The target is an NlpC/P60 domain-containing protein from Pseudomonadota, and the sequence used here may be one domain of it.

Target sequence: MNTLTLRHWGWLLLVAVAVQLVGCGGGHRSAGGDAITTVVQTAQQQVGIPYRWGGESPQGFDCSGLVRYAYRSVGVDVPHSTEGLLDRVDRVPLSQIRPGDILFFKVAPPKISHVGLYVGDDRFIHAPSSGKTVSYGSLKNPYWNSHVVAAGRVF

Starting binder, a two-helix minibinder of 69 residues: QERSEEEYQRWMREFWRIMDEHEAEQERLYREVERLEREGRPSKAYAIREEEAIDREFERKMREWERKQ

The two are predicted to dock like this:
């Protein structure tokens, strides 16, 4: 007859069993997590550095040069171009992005023309354009939200 | 690309002008909302209405910017 009421009460009885001793296998996760932390922190240290077309050093960055610089901090070489980065990364769904992932934007449609480094909490770091500096952007901004078209993971 | 790097950067400076204006309008709104809340005055419907208006104008300017290019 009416099974919906029983299903409602059944859901209330589900309780997480226990928070196990996490970190017992932390060697592998710590190594990966430390590398991503270093990539993100390296990019964060560049906030305020002027944009420079073709730049890939603290004397000035363009968008892909900043990403390349950040990944070189952990010994990983990635291309200094948006197309090259897109070809280099493993694509991930936008719903599953995590710090260290590369975001790809269509600023000048139809072509993907801009990148940023995701740092969590809907925020990314990028070198935007001439006259600007390395800075944070937000995926909650309507333009960035509607123009992010891909995400990719280096490792 | 279809344009010189100089033309691209000039076009992107206009883009960033529009982005900076939007951020400034949002900041002004949020300061006003904080003031209303400190004064115990209603703010939620006002904030929603004004935020929508700010976003509509921003998106209109961005469509125009994209069409020019």
């Amino acid at each position: 007859m009416n099974t919906l009421t029983l299903r409602h009460w059944g859901w209330l009885l589900l309780v997480a069993v226990a928070v196990q001793l996490v970190g017992c296998g932390g060697g592998h996760r710590s190594a990966g997590g430390d590398a991503i932390t270093t990539v993100v922190q390296t990019a964060q240290q560049q906030v305020g550095i002027p944009y420079r077309w073709g730049g890939e050093s603290p004397q000035g960055f363009d968008c892909s040069g900043l990403v390349r610089y950040a990944y070189r901090s952990v010994g990983v070489d990635v291309p200094h171009s948006t197309e090259g980065l897109l070809d280099r990364v493993d694509r991930v769904p936008l719903s599953q992005i995590r710090p260290g992932d590369i975001l790809f934007f269509k600023v000048a449609p139809p072509k993907i023309s801009h990148v940023g480094l995701y740092v969590g909490d809907d925020r990314f770091i990028h070198a935007p354009s001439s006259g600007k500096t390395v800075s944070y952007g937000s995926l909650k901004n309507p333009y960035w939200n509607s123009h992010v078209v891909a995400a990719g993971r280096v490792f | 690309q279809e344009r010189s790097e100089e033309e691209y950067q000039r076009w992107m400076r206009e883009f960033w002008r529009i982005m900076d204006e939007h951020e400034a309008e949002q900041e002004r709104l949020y300061r006003e909302v904080e003031r209303l809340e400190r004064e115990g005055r209603p703010s939620k419907a006002y904030a929603i209405r004004e935020e929508e208006a700010i976003d509509r104008e921003f998106e209109r300017k961005m469509r125009e910017w994209e069409r020019k290019q």

The site includes a largely nonpolar patch formed by target Val107, Ala108, Pro142, Tyr143 and Trp144, with His147 alongside. Nearby lie target His126, a loop running from Pro128 to Lys132, and Trp53. All structures and outcomes described here are computed, and none rests on a binding measurement. Each step is compared with the parent sequence, meaning the best design up to that point. Edits always refer to the binder.

Step 1. Glu5→Trp/Phe15→Tyr/Glu66→Trp is predicted to be detrimental to binding, relative to the parent sequence. In the parent's first helix, Glu5 lies against target Trp53 and Phe15 against target Val107, Tyr143 and Trp144. On the second helix, Glu66 hydrogen-bonds to target His147. The variant cannot be placed reliably, so its contacts are unknown. A hydroxyl in a nonpolar patch and the loss of a carboxylate are both plausible costs.

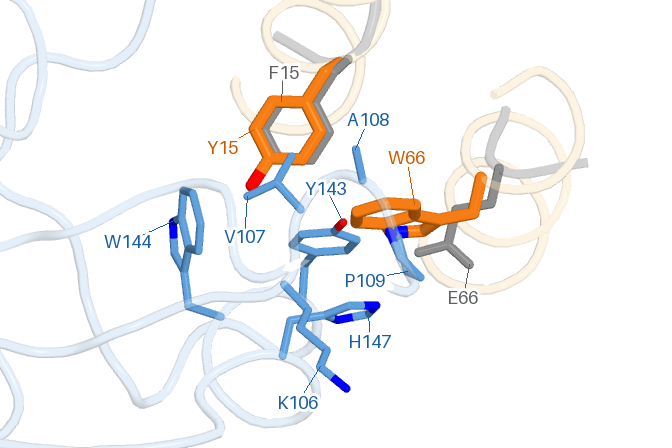
Phe15→Tyr/Glu66→Trp overlaid on the parent pose near target Val107, Tyr143, Trp144 and His147, with old side chains gray, new ones orange and target residues blue. In every panel, a dashed line is a polar contact in that particular model; the discussion ignores those that don't recur across predictions.

Step 2. Following Tyr8→Asn/Phe58→Val, the complex shows impaired binding in the model. Binder Tyr8 has no persistent target contact, whereas Phe58, on the second helix, covers target Pro142 and Tyr143. No dependable pose emerges. Valine probably cannot fill the ring's space, although both new residues also form helices poorly.

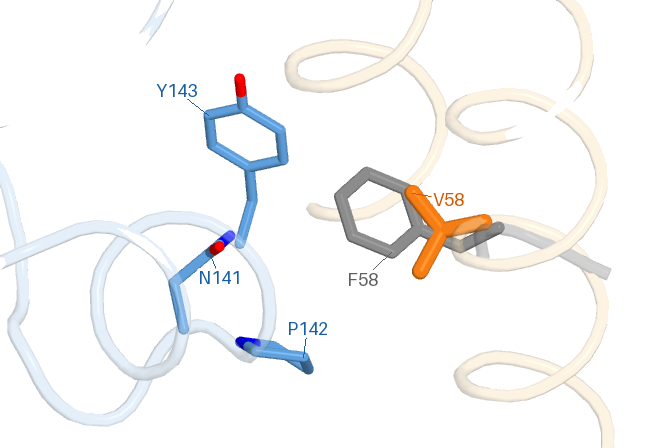
Phe58→Val overlaid on the parent pose, with target Asn141, Pro142 and Tyr143.

Step 3. Trp11→Glu/Glu66→Leu on the binder: predicted binding is down against the parent sequence. The first edit puts a charge where an indole meets the methyl group of target Ala108, and the second removes the hydrogen-bond partner of target His147. Either mismatch could explain why the variant's placement is uncertain.

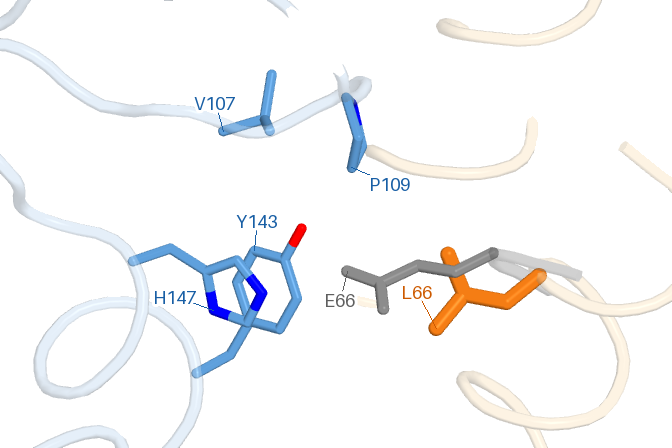
Glu66→Leu, with target Val107, Pro109, Tyr143 and His147.

Step 4. For Glu5→Leu/Phe15→Met/Phe58→Glu, the computed call is worse, and the binding mode is unresolved. Two rings that flank target Tyr143 disappear together. Methionine keeps position 15 nonpolar but lacks a flat, rigid face, and glutamate at 58 brings a charge toward target Pro142. Their effects cannot be separated from that of leucine near target Trp53.

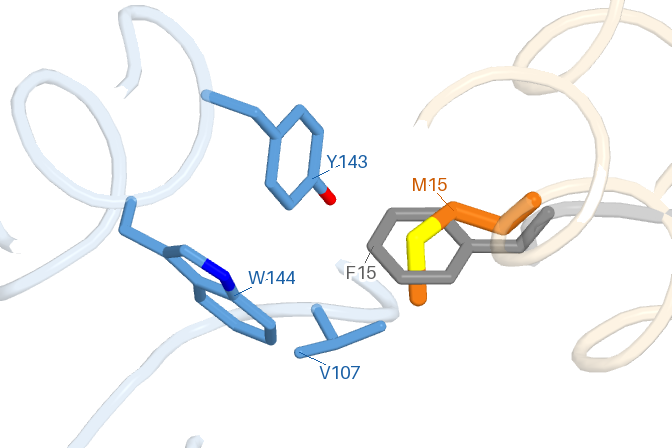
Phe15→Met overlaid on the parent pose, with target Val107, Tyr143 and Trp144.

Step 5. With Gln9→Leu/Phe15→Tyr in place, the binder is predicted to underperform the parent sequence, without a well-defined pose. Binder Gln9, on the first helix, only grazes target Tyr51, Trp53, Ser129 and Ser130, and leucine cannot hydrogen-bond to these side chains. Tyrosine at 15 may again fit the nonpolar patch poorly, but it is not tested alone.

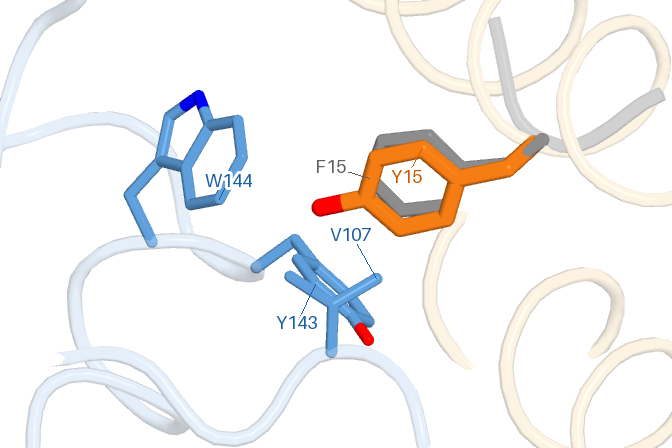
Phe15→Tyr overlaid on the parent pose, with target Val107, Tyr143 and Trp144.

Step 6. Glu5→Arg/Glu59→Pro/Glu66→Pro is expected to be detrimental to binding, and the model gives no trustworthy placement. Proline lacks a backbone amide hydrogen, so these edits probably distort the second helix, where Glu59 skims target Pro142 and Glu66 engages target His147. The charge beside target Trp53 is also reversed.

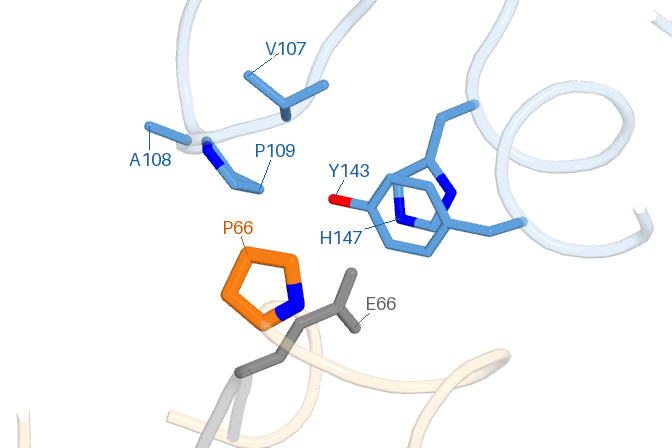
Glu66→Pro, with target Val107, Ala108, Pro109, Tyr143 and His147.

Step 7. Following Glu59→Asp/Glu66→Arg, predicted binding is impaired and the pose becomes uncertain. Aspartate shortens a side chain that only just reaches target Pro142. Arginine is the likelier problem, since it replaces the acceptor facing target His147 with a long, positively charged donor.

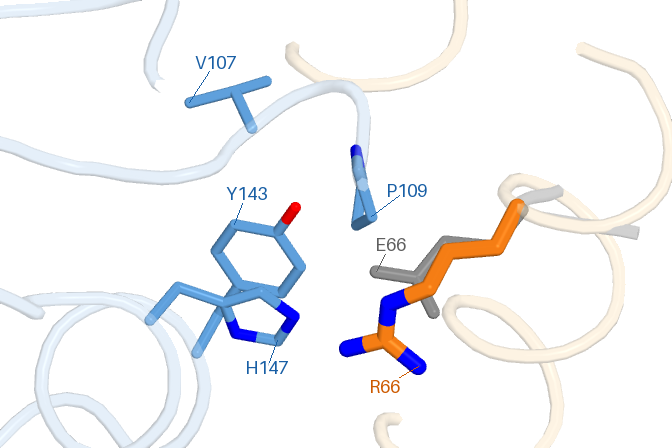
Glu66→Arg overlaid on the parent pose, with target Val107, Pro109, Tyr143 and His147.

Step 8. Gln9→Arg/Phe15→Val/Glu66→Arg on the binder: computed binding is down, with no reliable geometry. Valine is probably too small to span target Val107, Tyr143 and Trp144. The carboxylate facing target His147 is again missing, and a bulky cation is introduced near the target's serine loop, so no single cause stands out.

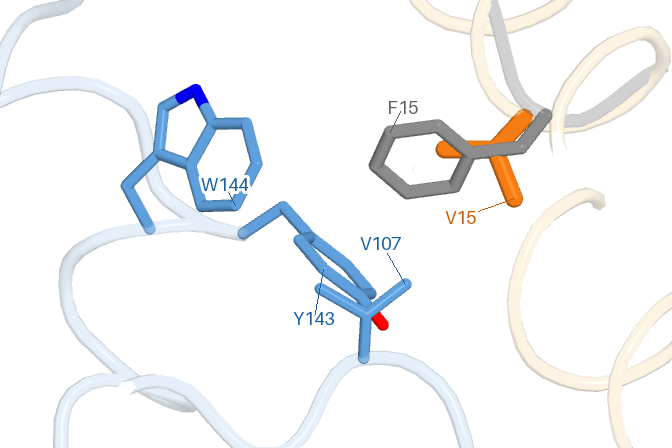
Phe15→Val overlaid on the parent pose, with target Val107, Tyr143 and Trp144.

Step 9. For Gln1→Leu/Arg13→Ala/Asp55→Asn, the predicted call is no appreciable difference. Position 1 stays clear of the target, and alanine at 13 gives up a marginal contact with target Ser130. The pose shifts, bringing binder Asn55 and Glu59 from the fringe of target Pro142 into firmer contact. These contacts bring no net gain, and the parent sequence is retained.

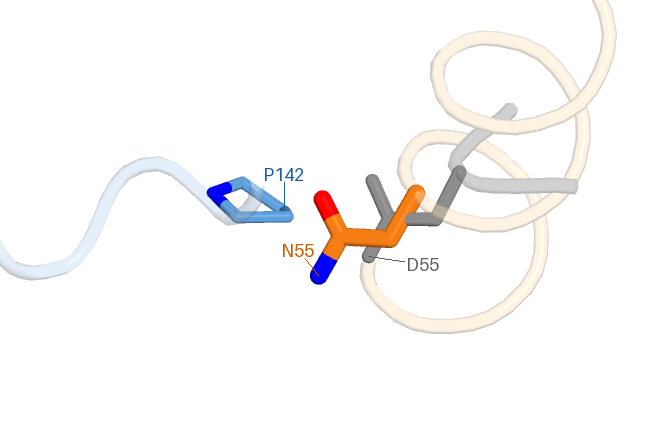
Asp55→Asn, with target Pro142.

Step 10. With Trp11→Phe in place, the binder is predicted to roughly match the parent sequence. Phenylalanine rests against target Ala108 as tryptophan does, suggesting that the indole's extra bulk and nitrogen are dispensable here. The parent sequence stays unchanged.

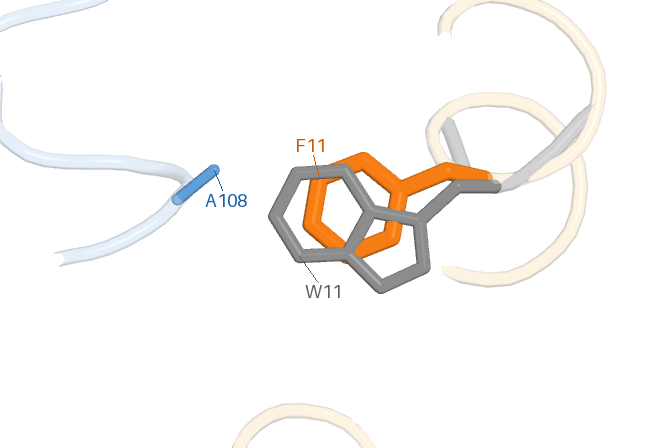
Trp11→Phe, with the parent overlaid on the new pose and target Ala108 shown.

Step 11. Trp11→Met/Met19→Val is likely, by computation, to be detrimental to binding, and no secure pose is found. Methionine removes the ring beside target Ala108. Binder Met19 reaches from the first helix to target Tyr143 and Trp144, which the short, branched valine may fail to do. Keeping both positions hydrophobic seems insufficient.

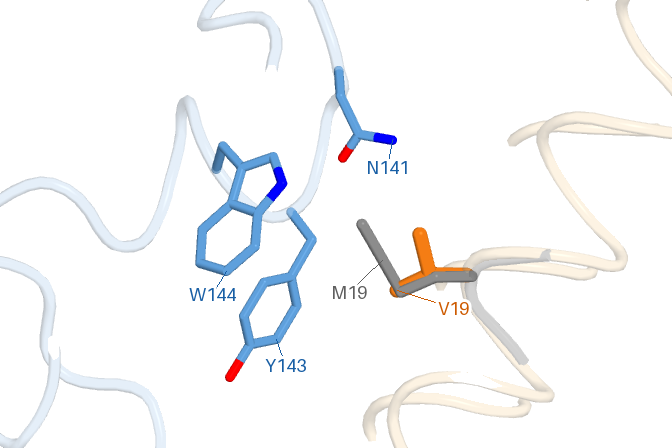
Met19→Val overlaid on the parent pose, with target Asn141, Tyr143 and Trp144.

Step 12. Following Gln9→Asp/Met12→Phe/His22→Tyr, the complex shows improved predicted binding. All three edits lie on the first helix. Binder Asp9 hydrogen-bonds to target Ser130, which glutamine only brushes; a carboxylate is a good acceptor for a serine hydroxyl. Phe12 settles against target Ile112 and Ser129, whereas methionine contacts target Val107. Tyr22 keeps the contact with target Pro142 and adds a hydrogen bond to target Arg7.

The pose shifts as well. Binder Tyr8 now meets target Trp53, and binder Trp11 gains target Val107 while Trp65 loses it. The gain may reflect this wider reseating and cannot be assigned to one edit. The variant becomes the parent sequence.

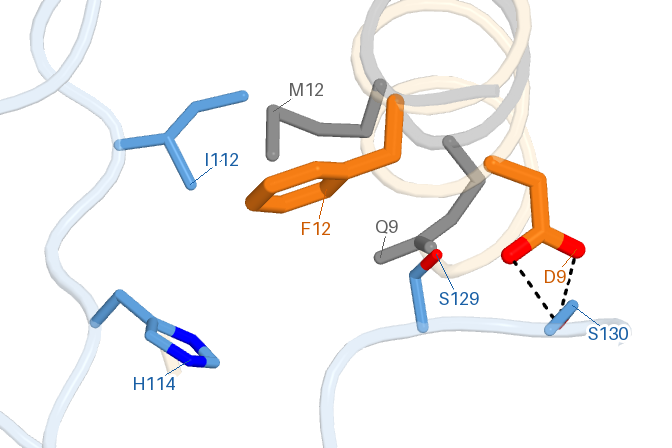
Met12→Phe/Gln9→Asp, with the parent overlaid on the new pose and target Ile112, His114, Ser129 and Ser130 shown.

Step 13. Trp11→Phe/Asp20→Glu on the binder: predicted binding is up against the parent sequence. Phe11 retains the indole's contacts with target Val107, Ala108 and Ile112, and Glu20, one methylene longer than aspartate, retains the salt bridge to target Lys132. The visible changes are elsewhere. As the pose adjusts, binder Phe15 and Trp65 close on target Val107 and Glu66 adds a hydrogen bond to target Tyr143, while binder Glu51 loses a salt bridge to target Arg7.

A smaller ring and a longer acid may together permit closer seating. Trp11→Phe alone is about neutral in step 10, but that different background does not establish Glu20 as the cause. Both edits are carried forward.

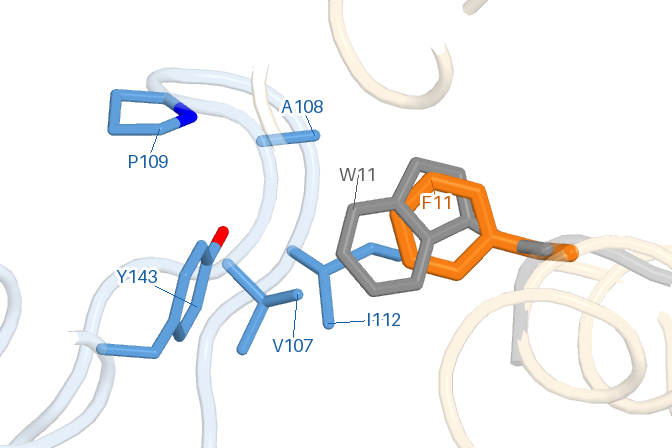
Trp11→Phe, with target Val107, Ala108, Pro109, Ile112 and Tyr143.

Step 14. For Glu59→Leu, the computed call is better. Leucine sits against target Pro142, which glutamate only skims, and binder Asp55, one turn away, also comes into contact with it. Leucine favors helices and offers a nonpolar surface to the proline ring, which plausibly explains the gain. This variant becomes the parent sequence.

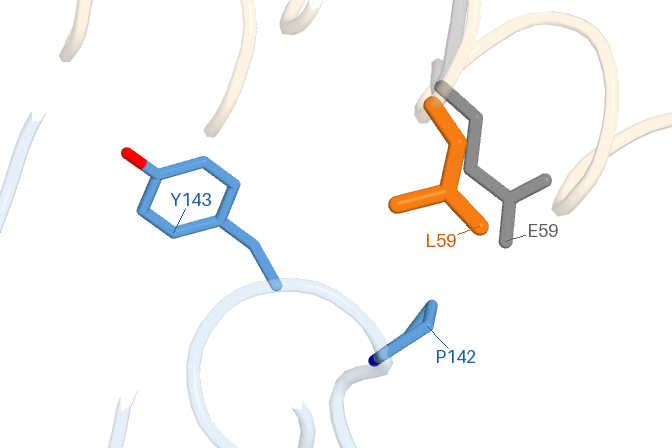
Glu59→Leu, with target Pro142 and Tyr143.

Step 15. With Trp16→Gln in place, the binder is predicted to underperform the parent sequence by a wide margin. Binder Trp16, on the first helix, nestles among target His126, Pro128, Lys132 and Trp144 and hydrogen-bonds to target Ser129. Glutamine can donate a hydrogen bond but cannot supply the broad aromatic surface. The loss of a dependable pose after this single edit suggests that the indole is an anchor.

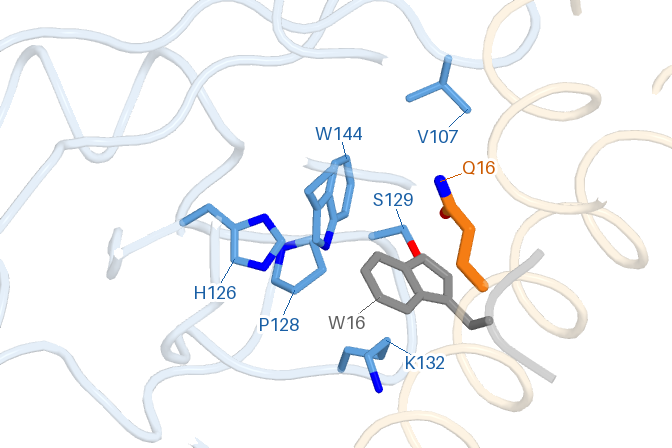
Trp16→Gln overlaid on the parent pose, with target Val107, His126, Pro128, Ser129, Lys132 and Trp144.

Step 16. Glu66→Phe is expected to be strongly detrimental to binding, and the variant cannot be placed with confidence. In the parent, Glu66 lies against target Ala108 and Tyr143 and hydrogen-bonds to target Tyr143 and His147. Phenylalanine cannot replace those bonds and may crowd the site. A need for an acceptor here would also fit the earlier variants carrying tryptophan, leucine, proline or arginine.

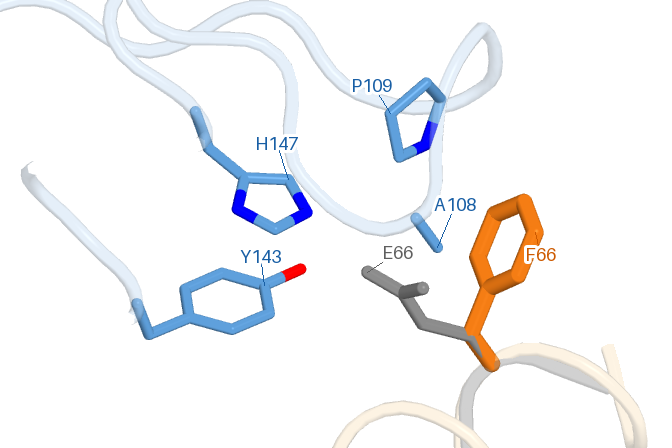
Glu66→Phe overlaid on the parent pose, with target Ala108, Pro109, Tyr143 and His147.

Step 17. Following Glu5→Arg/Glu51→Gln/Met62→Arg, modelled binding is severely impaired and the pose is unresolved. On the second helix, Met62 lies against target Tyr143, while Glu51 only grazes target Leu4 and His8. Arginine at 62 may bury a charge, but the edits also reverse the charge near target Trp53 and make the whole binder less negative, so the cause is uncertain.

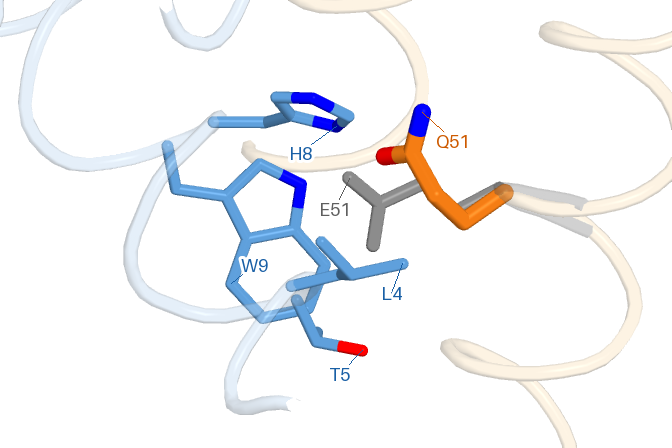
Glu51→Gln overlaid on the parent pose, with target Leu4, Thr5, His8 and Trp9.

Step 18. Leu29→Val/Glu51→Asp/Gln69→Tyr on the binder: predicted binding is sharply down. Position 29 makes no lasting target contact in either form, and Asp51 loses the faint contact with target Leu4 and His8. At the binder's C-terminus, Gln69 touches target Ala108 and Lys111 and forms a backbone hydrogen bond to the latter; Tyr69 trades these for target Pro110. Binder Arg3 also leaves target Ile112. These peripheral losses hardly explain so large a drop, and the lower helix propensities of valine and aspartate may contribute.

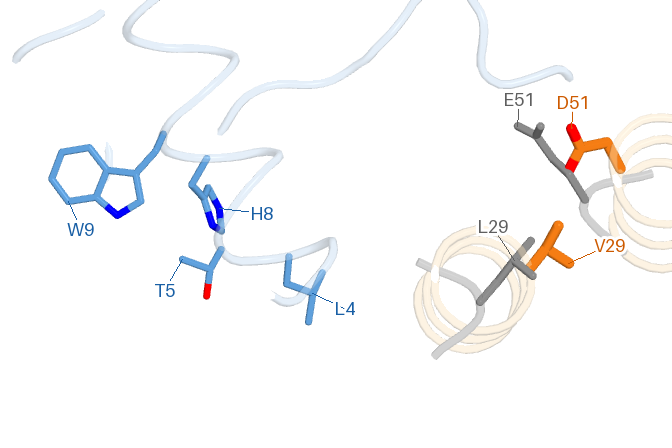
Glu51→Asp/Leu29→Val, with target Leu4, Thr5, His8 and Trp9.

The best design overall is that of step 14, carrying Gln9→Asp/Trp11→Phe/Met12→Phe/Asp20→Glu/His22→Tyr/Glu59→Leu. It is predicted to bind far better than the starting binder, and its interface is modelled with confidence.

Final binder: QERSEEEYDRFFREFWRIMEEYEAEQERLYREVERLEREGRPSKAYAIREEEAIDREFLRKMREWERKQ

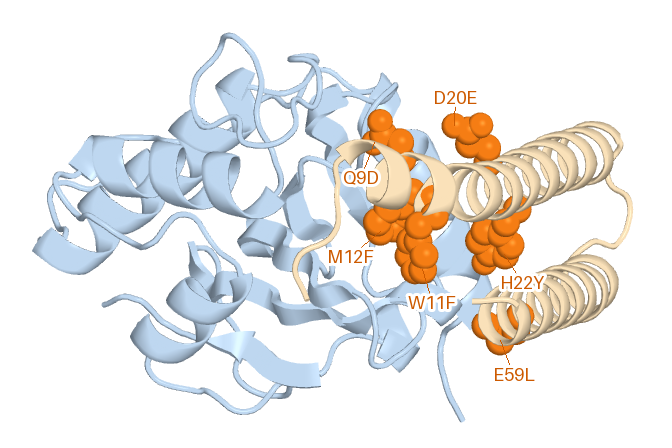
The whole final complex, with the target pale blue, the binder pale orange and side chains that differ from the start as orange spheres.

The predictions favor a broad aromatic and nonpolar face, secured by well-placed acidic side chains. Single edits give the clearest guidance: tryptophan at binder position 16 between target Pro128 and Trp144, glutamate at 66 for target Tyr143 and His147, and leucine in preference to glutamate at 59 against target Pro142. Combined edits and contacts support phenylalanines at 11, 12 and 15 around target Val107 and Ile112, rings at 22 and 58 on target Pro142, and methionines at 19 and 62 against target Trp144 and Tyr143, respectively. They also support acids at 9 and 20, facing target Ser130 and Lys132. The predictions argue against sharply shrinking the central hydrophobic side chains, placing charges among them, removing the acceptor at 66, or introducing helix-breaking residues along the binding face.